# Designing a minibinder against an HxlR family transcriptional regulator

The target was an HxlR family transcriptional regulator from Bacillales.

Target sequence: MSKLNTGINIFMSVVGGKWKCLILYFLNLQPRRTKDFYTLMPTITQKVLTEQLKQLEEAGLVKREVYKEIPPKVEYSLTKLGLTFVPVLNTMCDWGNSYAVTQDIETNDNYCCHDKTT

Starting binder sequence: SLEEAKKILKEIEESMDEVEEEIELNKKIIEEEGPDSEKGRAARTPLNFFQHQYAFLQGLQAIMIRAINN

Predicted structure:
């Protein structure tokens, strides 16, 4: 009981909420500038995106690089630790898909977390 | 502890509510803008991802409810 609670608690504390896993998903496909996320996630606001990226950076999963050009270019990518989370994303997608089938929950299977197209 | 498990369950349920809200918002974009519009196409990937995430969170919720009641 307590070991299960600890593992789930850590998971929720690091990548809980709606945006962090999706941000990590998109960064696994390629490094991204801040502006890219508005196209990829049309419902996210600037305030929320900034907060999520900062929290992921503080957790050590995402790195933020500032290139010295005019205007400065800011790019986000996964750290080495962030890359170790990719199998977790794949498992989340696979397990959720399997669970939905057993519970007769409708999902759209057009995309899998393994999909490299968008 | 039971208190700790109930806290985790609350966090799971809060995440489920947030994800469900985004599912509905992206569905609305697709419905209103059309699935072939630029905005409609952009909303498909988040919608699919959130639907899988919601199902995953439902699984975690079921696990935690069972743990609390046993």
């Amino acid at each position: 009981m307590s070991k299960l609670n600890t593992g789930i608690n850590i998971f929720m504390s690091v990548v809980g909420g709606k945006w962090k896993c999706l941000i990590l998903y998109f960064l696994n496909l390629q490094p991204r500038r801040t502006k890219d996320f508005y196209t990829l996630m049309p419902t996210i606001t600037q305030k929320v995106l900034t907060e999520q990226l900062k929290q992921l950076e503080e957790a050590g999963l995402v790195k933020r690089e500032v290139y010295k050009e005019i205007p400065p270019k800011v790019e986000y990518s996964l750290t080495k630790l962030g890359l170790t989370f990719v199998p977790v994303l794949n498992t989340m997608c696979d397990w959720g898909n399997s669970y939905a089938v057993t519970q007769d929950i409708e999902t759209n299977d057009n995309y899998c977390c393994h999909d490299k197209t968008t | 502890s039971l208190e700790e498990a109930k806290k985790i369950l609350k966090e799971i349920e809060e995440s489920m509510d947030e994800v469900e809200e985004e599912i509905e918002l992206n569905k609305k974009i697709i419905e209103e803008e059309g699935p072939d519009s630029e905005k409609g196409r952009a909303a498909r990937t988040p919608l699919n991802f959130f639907q899988h995430q919601y199902a995953f969170l439902q699984g975690l919720q079921a696990i935690m409810i069972r743990a609390i009641n046993n």

All structures and changes in binding described here came from computation, not from measurement.

## The contacts around target Lys18 and Trp95

The first step was Glu22→Asn, in the binder's first helix, and predicted affinity fell sharply. Glu22 had formed a salt bridge with target Lys18, packed against Lys18 and Trp19, and hydrogen-bonded to Thr43. The variant could not be placed reliably on the target, so its contacts were unknown. Asparagine is shorter and uncharged, which suggested that the site needed glutamate's reach, its charge or both.

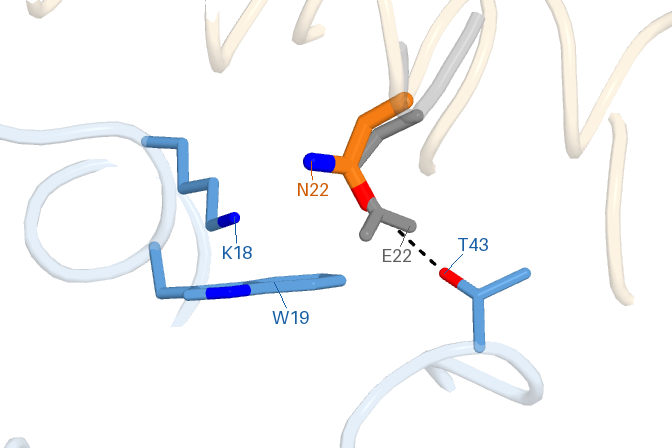
Glu22→Asn beside target Lys18, Trp19 and Thr43, with the old side chain gray, the new one orange and target residues blue. Dashes in these pictures mark polar contacts in a single prediction; some don't hold up in repeat predictions, and the text doesn't count them.

With Gly59→Ile and Leu60→His, both in the second helix, the modelled complex weakened greatly. Gly59 had grazed target Trp95 and Tyr99, and Leu60 had grazed target Ile8 and Trp95. Again, no trustworthy binding mode emerged. Isoleucine may have crowded the aromatic rings, or polar histidine may have suited the greasy surface poorly, but the pair could not be separated. The starting design remained the baseline.

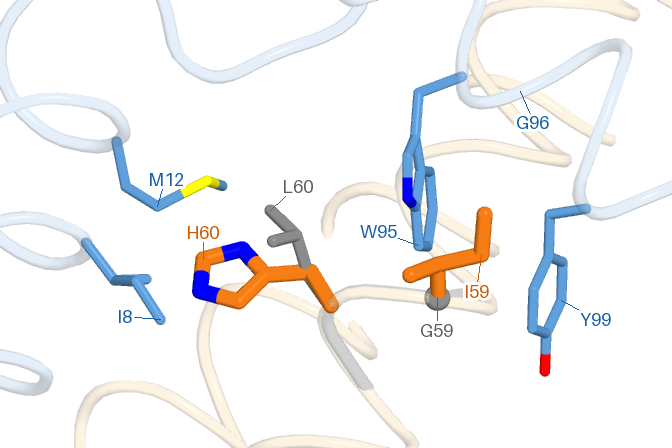
Gly59→Ile and Leu60→His, laid onto the earlier design's pose, near target Ile8, Met12, Trp95, Gly96 and Tyr99.

## The site between target Gly17 and Met92

Under Gln53→Tyr, in the second helix, predicted binding was greatly improved. Glutamine had hydrogen-bonded to the backbone of target Gly17 and packed on Met92. Tyrosine did both and also lay against Cys21. Its ring probably filled the site better while its hydroxyl still satisfied the backbone. A distant contact between binder Ala67 and target Met1 disappeared, and the Tyr53 design became the baseline.

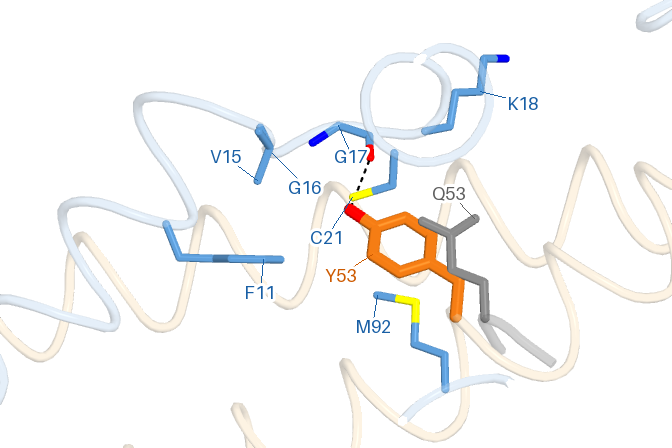
Gln53→Tyr among target Phe11, Val15, Gly16, Gly17, Lys18, Cys21 and Met92.

## The edges and the aromatic patch

Predicted affinity for Glu11→Val with Leu25→Ser, both in the first helix, was compromised. Val11 packed on target Met12, which glutamate had only brushed, and binder Leu57 gained a contact there too. Position 25 stayed at the fringe of target Thr43. These contacts did not explain the loss, although both new residues favor helices less than those they replaced. The pair was dropped.

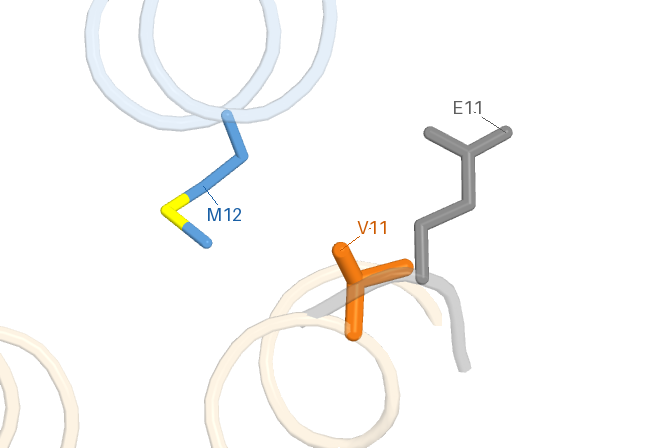
Glu11→Val next to target Met12.

After Asn48→Gly, the modelled complex held about as before. In the baseline, this second-helix asparagine had only skimmed target Asn110, Tyr111 and Cys112, and glycine skimmed Asn108 and Tyr111. The side chain apparently contributed little, and the baseline stood.

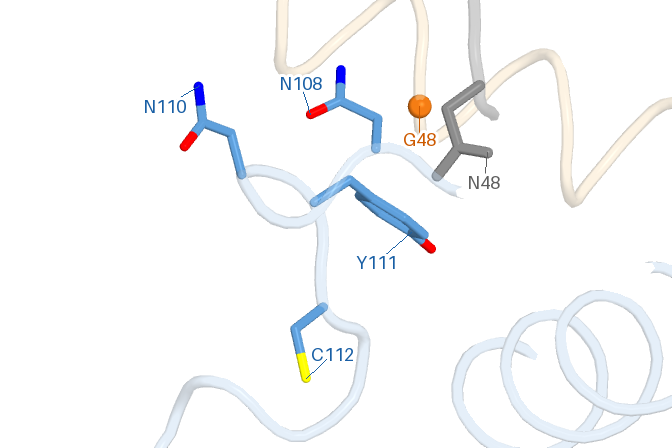
Asn48→Gly near target Asn108, Asn110, Tyr111 and Cys112.

Binding under Phe56→Trp and Ile63→Val was predicted to be preserved. Tryptophan kept phenylalanine's packing on target Phe11 and Met92 and added Thr91. Further along the second helix, valine kept the contact with target Ile8 and added Leu4. Touching more residues brought no net advantage, so neither mutation was kept.

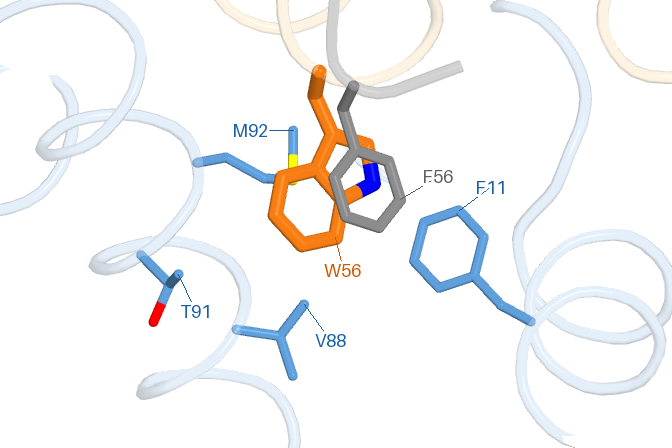
Phe56→Trp against target Phe11, Val88, Thr91 and Met92.

## The surfaces around target Met41 and Met12

Predicted affinity improved with Glu11→Lys and Pro46→Val. Where glutamate had barely reached target Met12, lysine packed on it and hydrogen-bonded to Ser13. Pro46 had sat loosely by target Leu22, Leu40, Met41 and Pro42, whereas valine packed against Leu22 and Met41. Nearby, binder Lys39 and Ala42 settled onto target Pro42, and Ala42 also onto Leu40.

Proline lacks the backbone NH needed for a helical hydrogen bond, so replacing it may have helped the second helix seat itself. This step could not divide the credit, and both mutations entered the baseline.

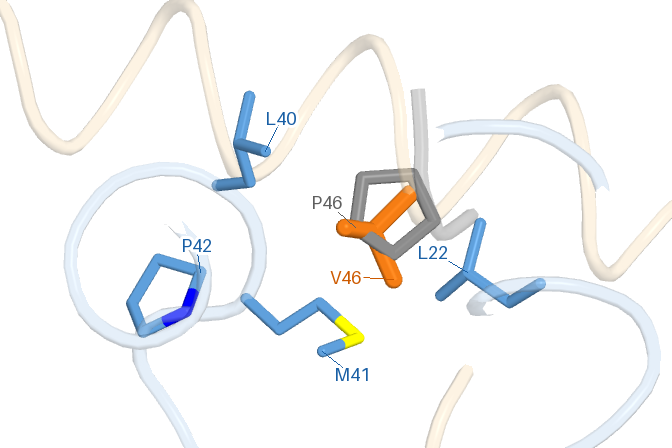
Pro46→Val beside target Leu22, Leu40, Met41 and Pro42.

The modelled complex was about as strong after Ser15→Thr, in the first helix. Threonine still packed on target Gly17 but lost serine's hydrogen bond to its backbone, and the bond from binder Lys11 to target Ser13 also vanished. Neither bond seemed essential, and Ser15 stayed.

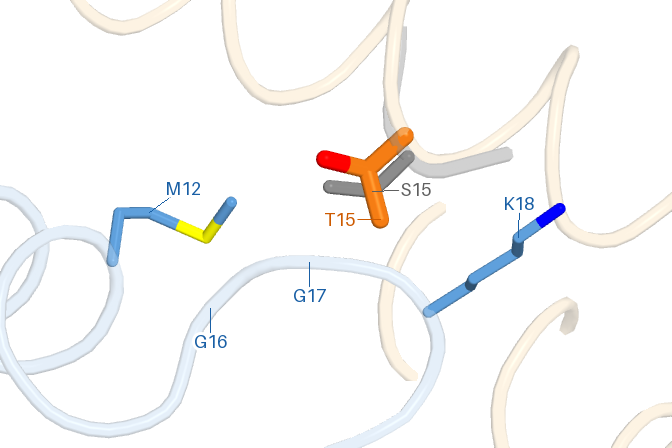
Ser15→Thr near target Met12, Gly16, Gly17 and Lys18.

Under Ile8→Val and Lys11→Glu, predicted binding was essentially unchanged. Valine packed on target Ile8 and Asn9, as isoleucine had. Restoring Glu11 gave up the Ser13 bond and most of the contact with Met12, while binder Glu4 left target Met1 and binder Leu57 left Met12. That this cost so little hinted that Val46 had supplied much of the earlier gain, though the accompanying Val8 prevented a clean comparison. The baseline was retained.

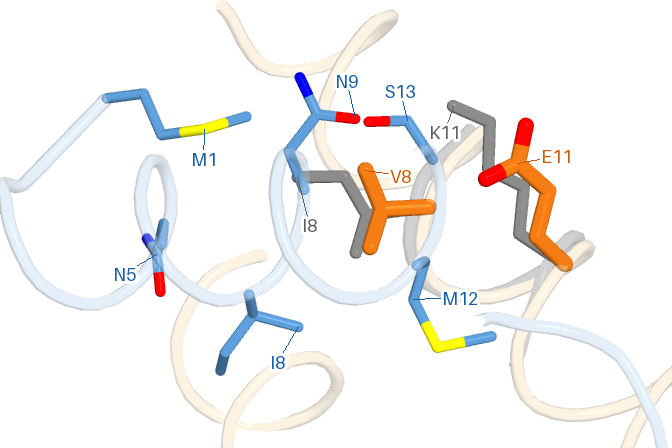
Ile8→Val and Lys11→Glu along target Met1, Asn5, Ile8, Asn9, Met12 and Ser13.

## Target Phe26 and the N-terminal helix

Predicted affinity for Thr45→Val was unaltered. These similarly shaped side chains both packed on target Phe26 from the second helix, suggesting that the hydroxyl mattered little. Thr45 was kept.

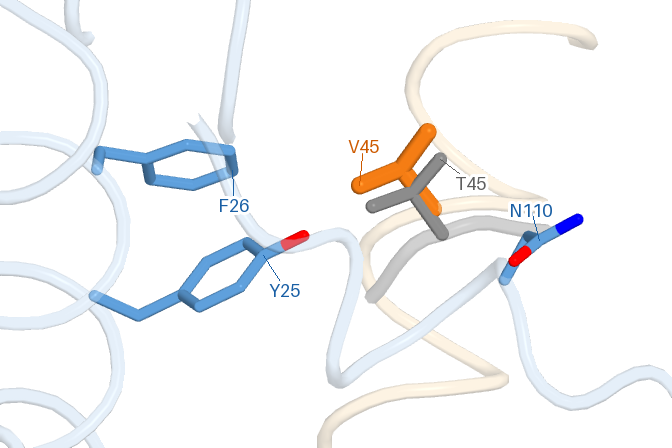
Thr45→Val near target Tyr25, Phe26 and Asn110.

With Ala5→Lys, the computed complex stayed much as it was. Alanine, near the start of the first helix, had made no lasting contact, and lysine merely brushed target Asn5. The position seemed too peripheral to help, and the mutation was set aside.

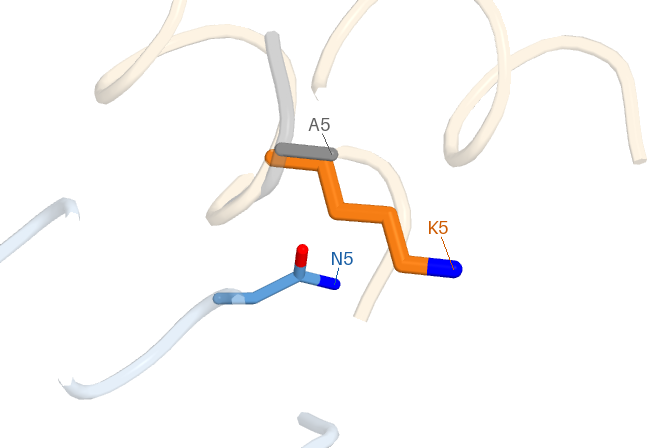
Ala5→Lys beside target Asn5.

Binding under Ile8→Val together with Thr45→Val was also predicted to be preserved. Val8 still met target Ile8 and Asn9, and Val45 still met Phe26. Two conservative swaps reproduced the existing packing, and the baseline did not change.

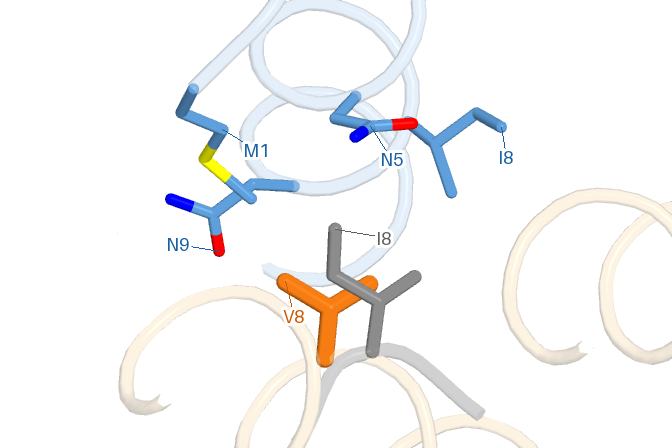
Ile8→Val against target Met1, Asn5, Ile8 and Asn9.

Combining Ser15→Thr with Thr45→Val left predicted affinity about level. Thr15 again touched target Gly17 without the hydrogen bond, and Val45 rested on Phe26. Binder Lys11 lost its bond to target Ser13, and binder Leu57 lost Met12. As each mutation had been alone, the pair was tolerated but not adopted.

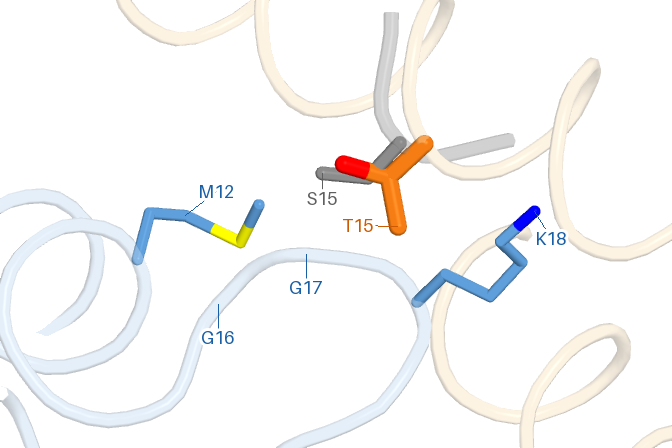
Ser15→Thr alongside target Met12, Gly16, Gly17 and Lys18.

## The center of the interface and its flanks

Owing to Val46→Ala and Tyr53→Leu, the modelled complex weakened greatly. Alanine lost valine's packing on target Leu22 and Met41 and found no stable partner. Leucine kept Met92 but lost Cys21 and, having no polar group, the bond to Gly17. A new contact between binder His52 and target Thr107 did not compensate. Both losses plausibly mattered, though their shares were unknown, and the baseline kept Val46 and Tyr53.

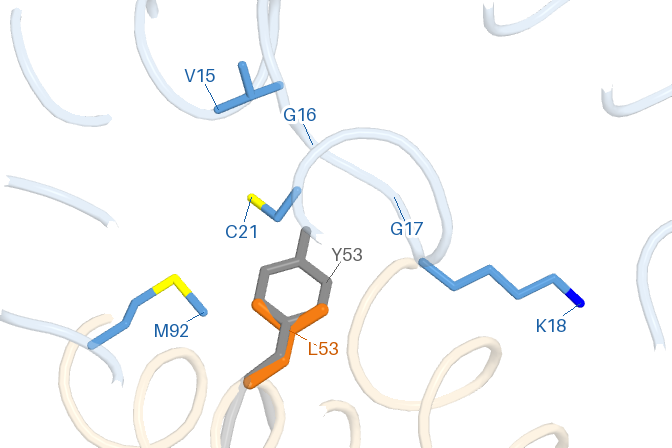
Tyr53→Leu among target Val15, Gly16, Gly17, Lys18, Cys21 and Met92.

Predicted binding held steady under Lys10→Ala and Thr45→Val. Neither residue at position 10, in the first helix, engaged the target consistently, and Val45 took over threonine's contact with Phe26. Binder Ala42 slipped off target Leu40 without evident cost. Neither mutation was carried forward.

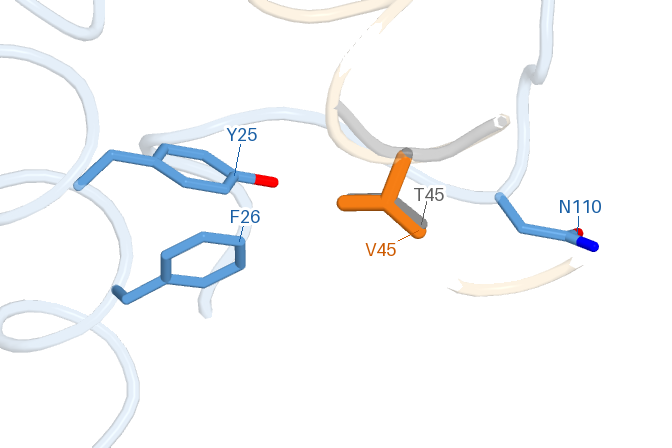
Thr45→Val by target Tyr25, Phe26 and Asn110.

Predicted affinity for Ile8→Arg with Asn48→Leu was severely compromised. Arginine kept target Asn9 but lost target Ile8. The first helix also lost the Glu4 contact with target Met1 and the Lys11 contacts with Met12 and Ser13. Leu48 packed on target Tyr111, as asparagine did in this baseline, and binder Thr45 joined it. The losses clustered around the arginine, suggesting that a long, charged side chain disrupted a hydrophobic contact, but Leu48 could not be cleared. The pair was discarded.

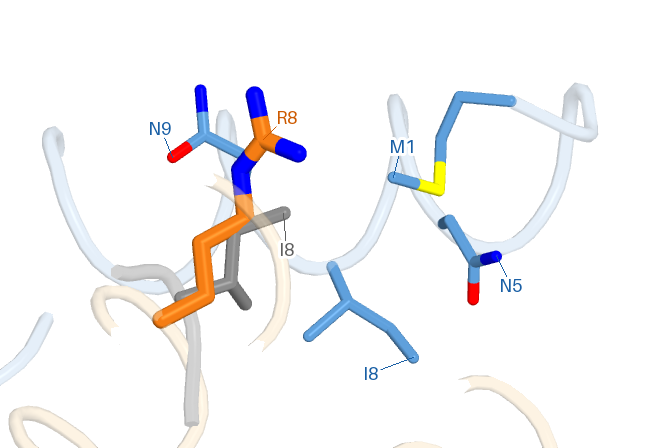
Ile8→Arg near target Met1, Asn5, Ile8 and Asn9.

With Glu18→Gln and Ile63→Tyr, the modelled complex remained about as strong. Gln18, in the first helix, packed on target Lys18 as glutamate had. Unlike Glu22, Glu18 had formed no salt bridge there, which may explain why its charge seemed dispensable. Tyr63 kept isoleucine's contacts with target Leu4 and Ile8. The baseline was unchanged.

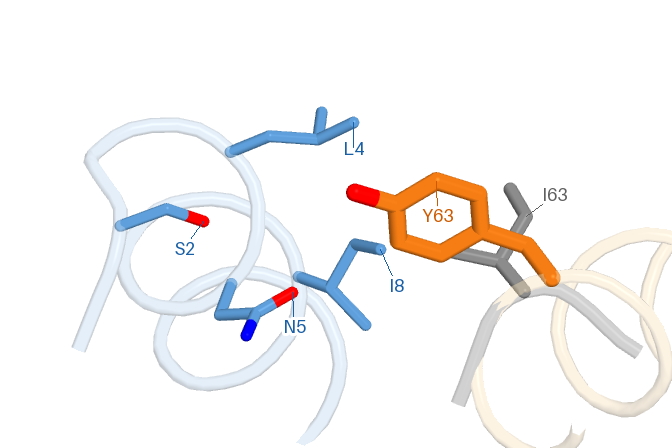
Ile63→Tyr beside target Ser2, Leu4, Asn5 and Ile8.

## The whole interface

The best design carried Glu11→Lys, Pro46→Val and Gln53→Tyr. It was predicted to bind far better than the starting design, with a confidently modelled interface.

Final binder sequence: SLEEAKKILKKIEESMDEVEEEIELNKKIIEEEGPDSEKGRAARTVLNFFQHYYAFLQGLQAIMIRAINN

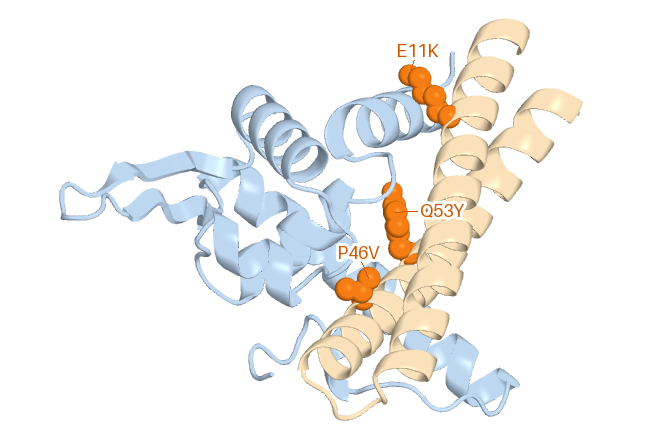
The final complex, with the target pale blue, the binder pale orange and the side chains that differ from the start as orange spheres.

The predictions favored a largely hydrophobic second helix supported by a few well-placed polar groups. At binder position 53, they preferred tyrosine, which packed on target Cys21 and Met92 while bonding to the Gly17 backbone. At position 46, they preferred valine against target Leu22 and Met41, although it was never tested alone. In the first helix, they favored keeping Glu22 opposite target Lys18.

Binder Phe49, Phe50 and His52 also made extensive contacts but were never varied. Position 56 accommodated either phenylalanine or tryptophan, and position 8 either isoleucine or valine. Positions 5, 10, 15, 18, 45 and 63 tolerated the substitutions tried without benefiting.

The predictions argued against shortening and neutralizing Glu22, or shrinking positions 46 and 53 together. They also disfavored Ile59 with His60, Arg8 with Leu48 and, less strongly, Val11 with Ser25. Extra contacts alone were a poor guide, as the clearest predicted gain came from filling a central site while keeping its backbone hydrogen bond.